# Nanobody edits at the surface of a guanylate cyclase domain

## The starting interface

The target was a guanylate cyclase domain-containing protein from Pseudonocardiaceae, and the binder was a 114-residue nanobody. All structures and binding changes were computed, and none was measured experimentally.

Target sequence: MGLEPISRAVLVVDVEKSSERHDREKVELREALYQVLHSGLEAAGLPAERYRLDDLGDGVLAVVDSEVLPLLDPLLEVAVDGLARFNARRDPVSWLRLRFGVHFGLIARDAHGWVGDDVTTAFRIVNGEGVKSVLRAAARAQSVVVVSDAVYRSVVRPGYRGLRAASYRQIHDGGRQVWVRVPGYAEPPVPAEDARPPAPVAAEQAAKSISISTANGNVFAADTIGHVDARTGLGGAP

Starting nanobody sequence: QVQLQESGGGLVQAGGSLRLSCAASGSVTIIDQAGWYRQAPGKQREFVAISLIRASWPAGSVKGRFTISRDNAKNTVYLQMNSLEPEDTAVYYCNVNIGWDSYWGQGTQVTVSA

Backbone model:
């Protein structure tokens, strides 16, 4: 049993409102989720030895022996396309809608699964209420992508592979800065609770400074009302 | 230290069935992930089915016809292939992941005649 961590890319996929579906529908949706995920892994050139999948019931954790960039393109581009094809025969109220969370860091394996602070971070960003609210506000979308600040700064902001930083919006969610994109939207919609006027132009300058401080503040209580306020200054390292 | 032995391939007519087996031996602990892959002549190896500890699924092209299963007491992974079509003709490979280690079998030929 090796508890020594190794550096890996992490993708978490969760199904929106899975618990509200009938059992037979849940089986179909989970099969579709795995089909689109596996198509993305193949498109990224990732053979079976380069990834480990862990079933979460309502989603999947992928721990990937790869740089993080291939997960954003082509993996997620192909997965998003596959999701659209699956949903093309369905009414929007019945769509499979997915949240994709992307992070990287140090991951360990124990007898019960993949562990470590970076695994926990990946789960927290994909399950953040801010990210969920963005997808709920995006009535015409089938997914939302959230990346950690480290991923954004490393590969999205520089624009590797033509990744479009302008399609991402920074949000403060659960005590951390994360970046969201909604496939099919030029910019992610702003949920009604976040629609207050932004601070003056200095907000973009402050966004550059936000990435510094996550190392110690990765847990906020779920019971904190209004915790999406922009009081928290700096994002942390990855 | 872990070796995989596939068996159960062969020649079968369209519409028929085969059951492939992949027995793991050696220093086998918990198999975290097992899968079947196939490669037809001139094509790239493609995904057929995967089994995690608590979930499994086939590739879309074989959904409803192929089922992966396993017997952990025997460290053996199976692929039940029903309603076989000529397009299923390929060498079938077993993959087994134990923690970060990954093992592949040598392959077993499946040939489906019209």
């Amino acid at each position: 049993m090796g508890l020594e961590p190794i550096s890996r890319a992490v993708l978490v996929v969760d199904v929106e409102k899975s618990s509200e579906r009938h059992d037979r529908e849940k089986v179909e949706l989970r099969e579709a989720l795995y089909q689109v995920l596996h198509s993305g892994l193949e498109a990224a050139g990732l053979p079976a030895e380069r990834y480990r999948l862990d079933d979460l019931g309502d989603g999947v954790l992928a721990v990937v022996d790869s740089e993080v960039l291939p997960l954003l393109d082509p993996l997620l581009e192909v997965a998003v396309d596959g999701l659209a094809r699956f949903n093309a025969r369905r009414d929007p109220v019945s769509w499979l809608r997915l949240r994709f969370g992307v992070h990287f860091g140090l991951i360990a394996r124990d007898a019960h699964g993949w562990v470590g602070d970076d695994v926990t971070t990946a789960f927290r960003i994909v399950n953040g209420e801010g990210v969920k609210s963005v997808l709920r506000a995006a009535a015409r979308a089938q997914s939302v992508v959230v990346v950690s600040d480290a991923v954004y700064r490393s590969v999205v902001r520089p624009g590797y592979r033509g990744l479009r930083a302008a399609s991402y919006r920074q949000i403060h969610d659960g005590g951390r800065q994360v970046w969201v994109r909604v496939p099919g939207y030029a910019e992610p919609p702003v949920p009604a609770e976040d629609a207050r006027p932004p601070a003056p132009v200095a907000a973009e300058q402050a966004a550059k400074s936000i990435s510094i401080s996550t190392a110690n503040g990765n847990v906020f209580a779920a019971d904190t009302i209004g915790h999406v306020d922009a009081r928290t200054g700096l994002g942390g390292a990855p | 230290q872990v070796q995989l032995q596939e068996s159960g391939g062969g020649l079968v007519q369209a519409g028929g069935s085969l059951r492939l087996s992949c027995a793991a031996s050696g220093s086998v602990t918990i198999i975290d992930q097992a899968g079947w892959y196939r490669q037809a002549p001139g094509k790239q190896r493609e995904f057929v089915a995967i089994s995690l500890i608590r979930a499994s699924w086939p590739a879309g092209s074989v959904k409803g016809r192929f089922t992966i299963s396993r017997d952990n007491a025997k460290n053996t992974v199976y692929l039940q292939m029903n309603s076989l079509e000529p397009e299923d003709t390929a060498v079938y490979y077993c993959n087994v992941n134990i923690g970060w280690d990954s093992y592949w079998g040598q392959g077993t030929q499946v040939t489906v005649s019209a």

Residues are numbered sequentially along each chain, without an antibody numbering scheme. The nanobody lay across a target strand and a neighbouring helix. Its CDR3 loop hydrogen-bonded to target R52 in the strand and set W100 against nearby side chains. CDR2 reached both strand and helix, while CDR1 and the framework formed salt bridges from D32 to target R109 and from K63 to target E31.

Each variant was made by editing the baseline, the best nanobody up to that point.

## Loops along the strand and helix

The first variant combined L52->K, G99->D and W100->F. L52 had packed on target L53, D54 and D55. G99 and W100 had formed backbone hydrogen bonds to target R52, and W100 had also rested on target I6, R8, R52, V63 and W114. Against the baseline, the variant was predicted to lose heavily on binding. It had no reliable pose, and the loss could not be assigned to any one edit.

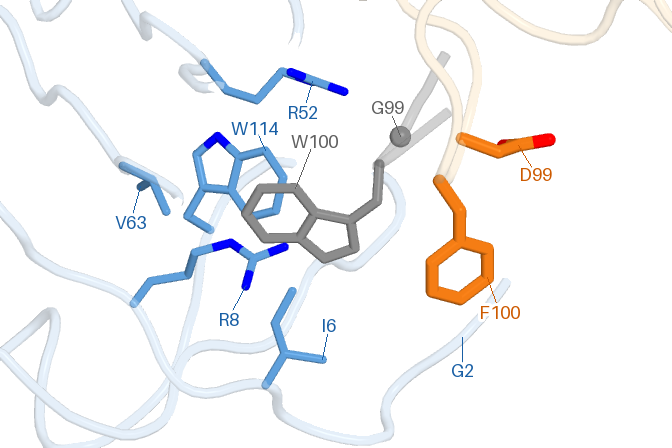
W100->F and G99->D overlaid on the baseline pose near target I6, R8, R52 and W114, with old side chains gray, new ones orange and target residues blue. In every panel, a dashed line is a polar contact in that particular model; the text follows the consensus of the predictions, so the two can differ.

L52->R replaced the same strand-facing leucine on its own. Predicted affinity fell sharply, and the complex could not be modelled with confidence. Although target D54 and D55 offered opposite charges, the position probably needed nonpolar packing against target L53.

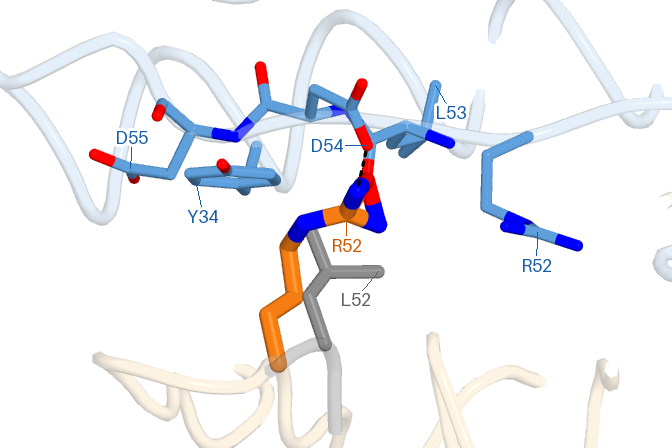
L52->R near target Y34, L53, D54 and D55.

P58->S changed a CDR2 residue whose backbone hydrogen-bonded to target Q35. Predicted recognition of the target improved, and this variant became the baseline. Serine kept the same bond, so the contacts did not explain the gain. Removing the proline ring may have let the loop settle more easily.

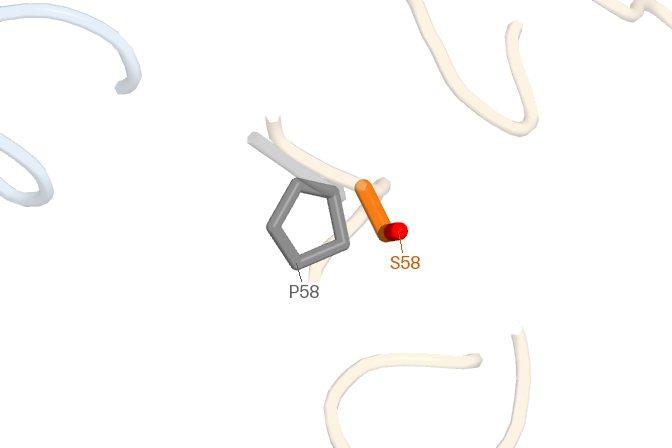
P58->S, with no target residue close enough to be drawn.

L52->H altered the leucine that now packed on target Y34 and L53. The edit was expected to weaken binding greatly and left no dependable pose. The small polar ring was presumably a poor partner for these hydrophobic side chains.

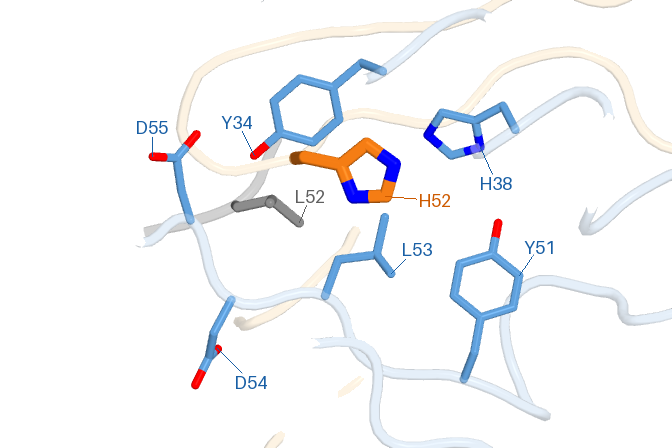
L52->H near target Y34, H38, Y51 and L53.

Q33->L removed a CDR1 amide that hydrogen-bonded to the backbone of target A48 and L53 and lay against target Y51. Computed affinity dropped far below the baseline, with no credible placement on the target. Leucine cannot make side-chain hydrogen bonds, which probably left those backbone groups without a partner.

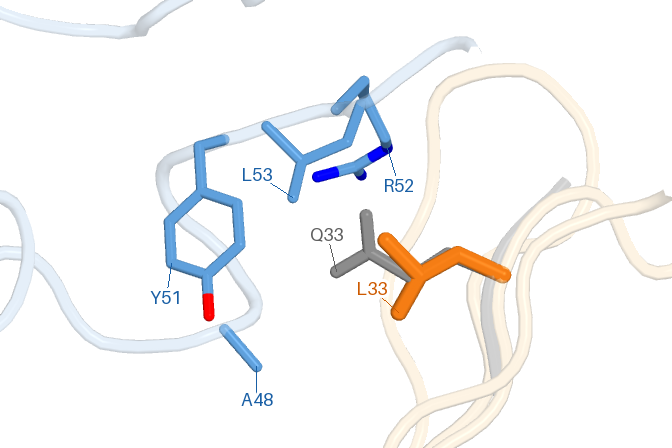
Q33->L overlaid on the baseline pose beside target A48, Y51, R52 and L53.

L52->Y placed a phenol where leucine touched target Y34 and L53. Modelled recognition was better than in the baseline, and the edit was carried forward. Tyrosine kept both contacts, added packing on target Y51 and hydrogen-bonded to target H38 and Y51. Combining a hydrophobic face with a polar tip apparently outweighed losses elsewhere, including the bond from S58 to target Q35.

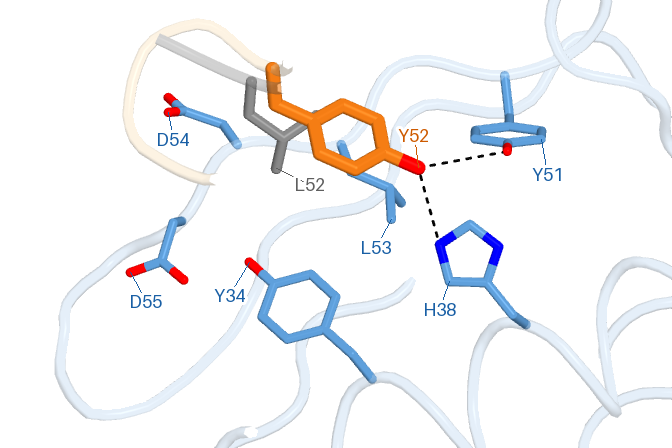
L52->Y among target Y34, H38, Y51 and L53.

## CDR3 and the helix-facing side of CDR2

W100->D replaced the indole that covered target I6, R8, Y51, R52, V63 and W114. Binding was predicted to be much weaker than for the baseline, and no pose was well supported. Despite the nearby arginines, a short carboxylate probably could not stand in for a broad ring on this partly hydrophobic patch.

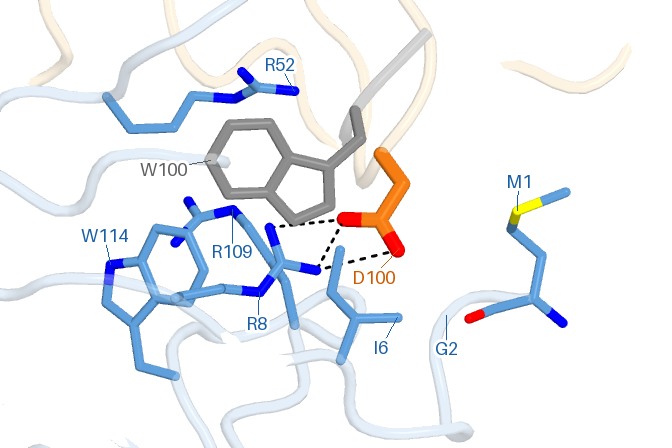
W100->D near target I6, R8, R52 and W114.

S102->L enlarged a CDR3 residue that rested on target E49. Predicted affinity decreased markedly. Leucine still touched that glutamate, but binder Q33 lost its bond to target A48, and binder R54 lost its salt bridge with target D54. The added bulk may have shifted the nanobody enough to disturb distant contacts.

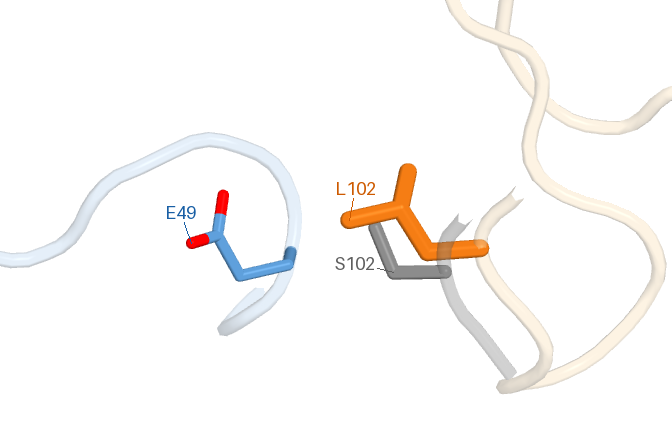
S102->L beside target E49.

Y52->L, W57->F and N97->Q were made together. Y52 had bridged the target's helix and strand, W57 had packed on target Y34, Q35 and H38, and N97 had touched target R52. Modelled recognition was far poorer than in the baseline. Q97 gained hydrogen bonds to target A48 and R52, but L52 lacked the tyrosine's bonds and F57 touched only target Y34. Binder R54 also lost its salt bridge. Reduced helix coverage may have contributed, although no edit was isolated.

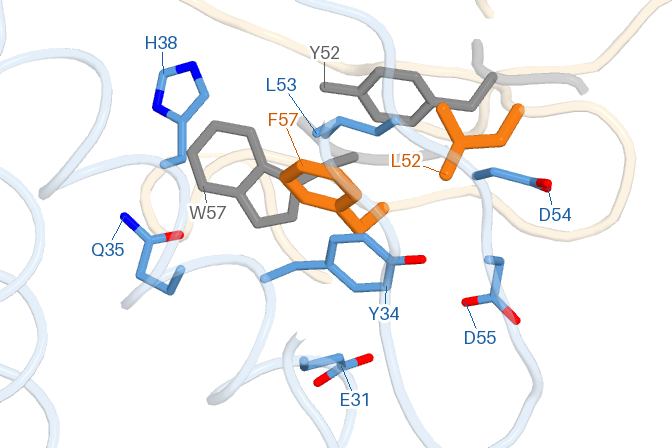
Y52->L and W57->F near target Y34, Q35, H38 and L53.

W57->N alone exchanged the ring on target Y34, Q35 and H38 for a small amide. This variant was predicted to bind far less well than the baseline. Asparagine reached only target H38, and the salt bridge of binder R54 disappeared, suggesting that a large ring helped seat CDR2 on the helix.

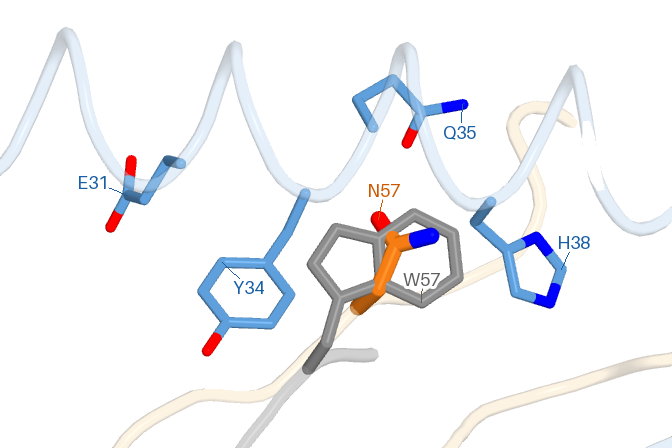
W57->N facing target E31, Y34, Q35 and H38.

N97->F introduced a ring where asparagine packed on target R52. Expected affinity declined steeply, and the pose became uncertain. Phenylalanine may have been too bulky and nonpolar so close to the target backbone.

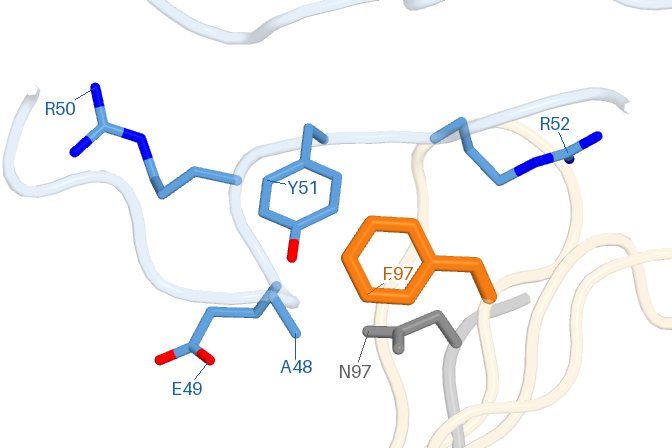
N97->F near target A48, E49, Y51 and R52.

## Contacts across the binding loops

D32->A, Y52->W and S102->I changed, respectively, the salt bridge to target R109, the tyrosine between helix and strand, and the contact with target E49. Predicted recognition was much worse than in the baseline, with no trustworthy pose. Lost charge pairing or crowding at either enlarged position could have been responsible.

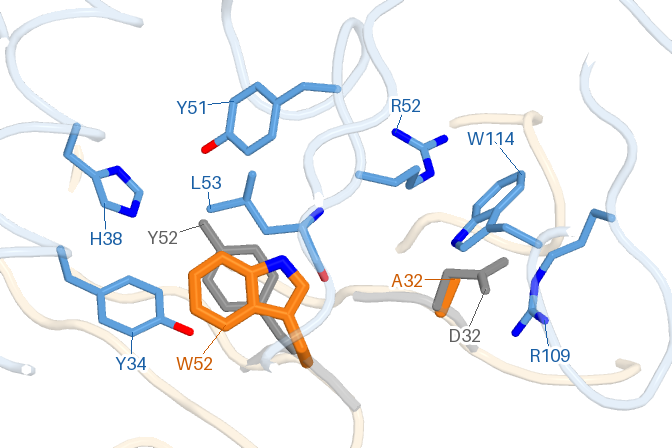
Y52->W and D32->A overlaid on the baseline pose near target Y34, H38, Y51 and R109.

I50->P altered a CDR2 residue that only grazed target H38, A48 and Y51. The variant was predicted to lose substantially on binding and could not be placed reliably. Such light contacts hardly explained the loss, but proline may have distorted the backbone supporting CDR2.

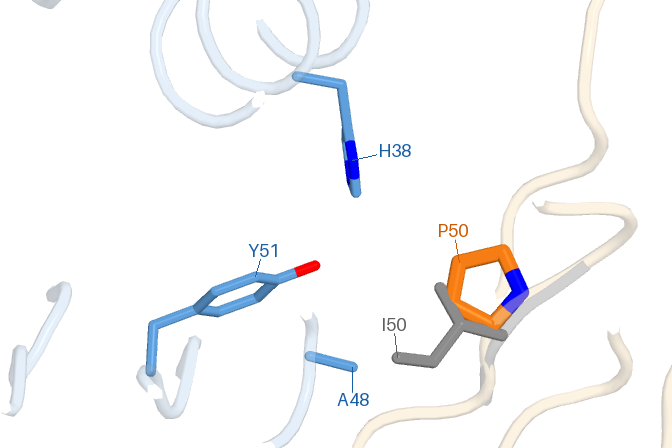
I50->P overlaid on the baseline pose near target H38, A48 and Y51.

D32->E, N95->D and G99->S were combined. D32 had paired with target R109, N95 had brushed target A48, and G99 had made a backbone bond to target R52. Computed affinity fell far below the baseline, and no convincing complex emerged. The edits were chemically modest, so side-chain length, charge or glycine's flexibility may have mattered, but their effects were not separable.

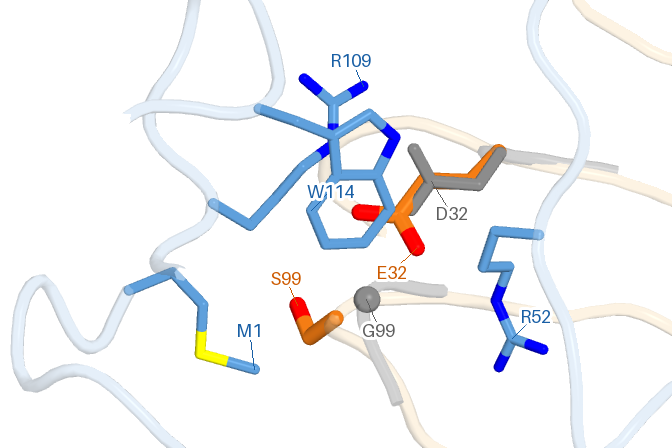
D32->E and G99->S overlaid on the baseline pose near target R52, R109 and W114.

Another variant joined Y52->L, W57->Y and D101->Y. Y52 had hydrogen-bonded to target H38 and Y51, W57 had covered target Y34, Q35 and H38, and D101 had only skimmed target R52. Predicted recognition improved over the baseline, and the edits were kept together. L52 packed on target Y34 and L53, while Y57 packed on target Y34, H38 and L53 and hydrogen-bonded to H38. Y101 touched target M1 and formed a backbone bond to target R52. Y57 plausibly took over the helix bond from Y52, though no single edit could be credited.

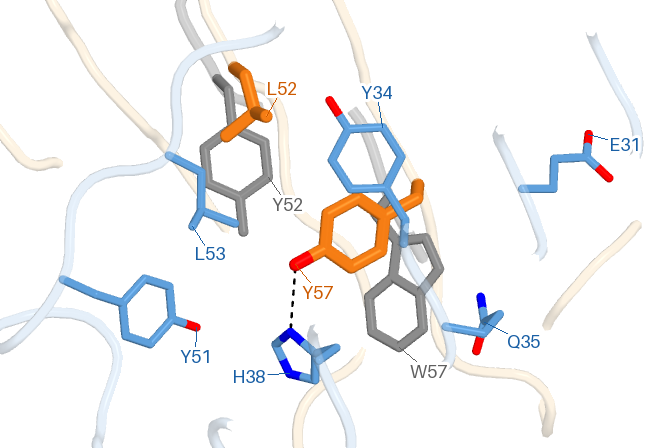
W57->Y and Y52->L near target Y34, Q35, H38 and L53.

## The resulting complex

That last variant was the best overall. It differed from the start by W57->Y, P58->S and D101->Y, had a confidently modelled interface and was predicted to bind far better.

Final nanobody sequence: QVQLQESGGGLVQAGGSLRLSCAASGSVTIIDQAGWYRQAPGKQREFVAISLIRASYSAGSVKGRFTISRDNAKNTVYLQMNSLEPEDTAVYYCNVNIGWYSYWGQGTQVTVSA

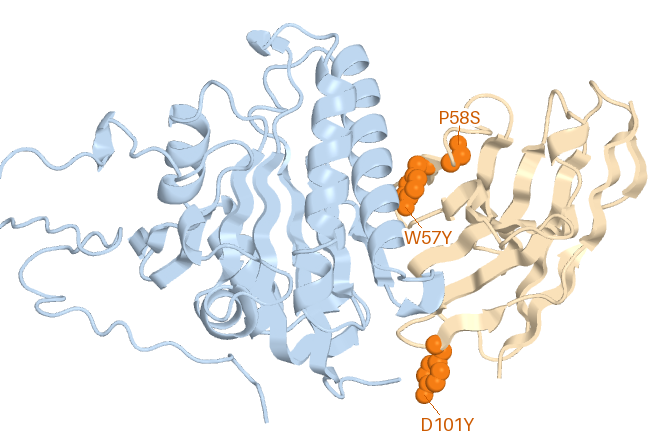
The whole final complex, with the target pale blue, the binder pale orange and side chains that differ from the start as orange spheres.

## What the target wants from a binder

The predictions favored hydrophobic cover on two target patches: binder W100 over I6, R8, R52, V63 and W114, and binder positions 52 and 57 over Y34, H38 and L53. Position 52 suited leucine or tyrosine, and position 57 tryptophan or tyrosine. The higher-ranked designs had a tyrosine at one of these positions hydrogen-bonding to target H38.

Polar contacts completed the favored interface. Binder Q33 and N97 bonded to the target backbone, the backbone of binder residues 99 to 101 engaged target R52, and binder D32, R54 and K63 paired with target R109, D54 and E31, respectively. Serine was preferred to proline at 58, while tyrosine at 101 was supported only in combination.

The predictions disfavored arginine or histidine at 52, small polar replacements for the rings at 57 and 100, leucine at 33, bulky hydrophobic groups at 97 and 102, and proline at 50.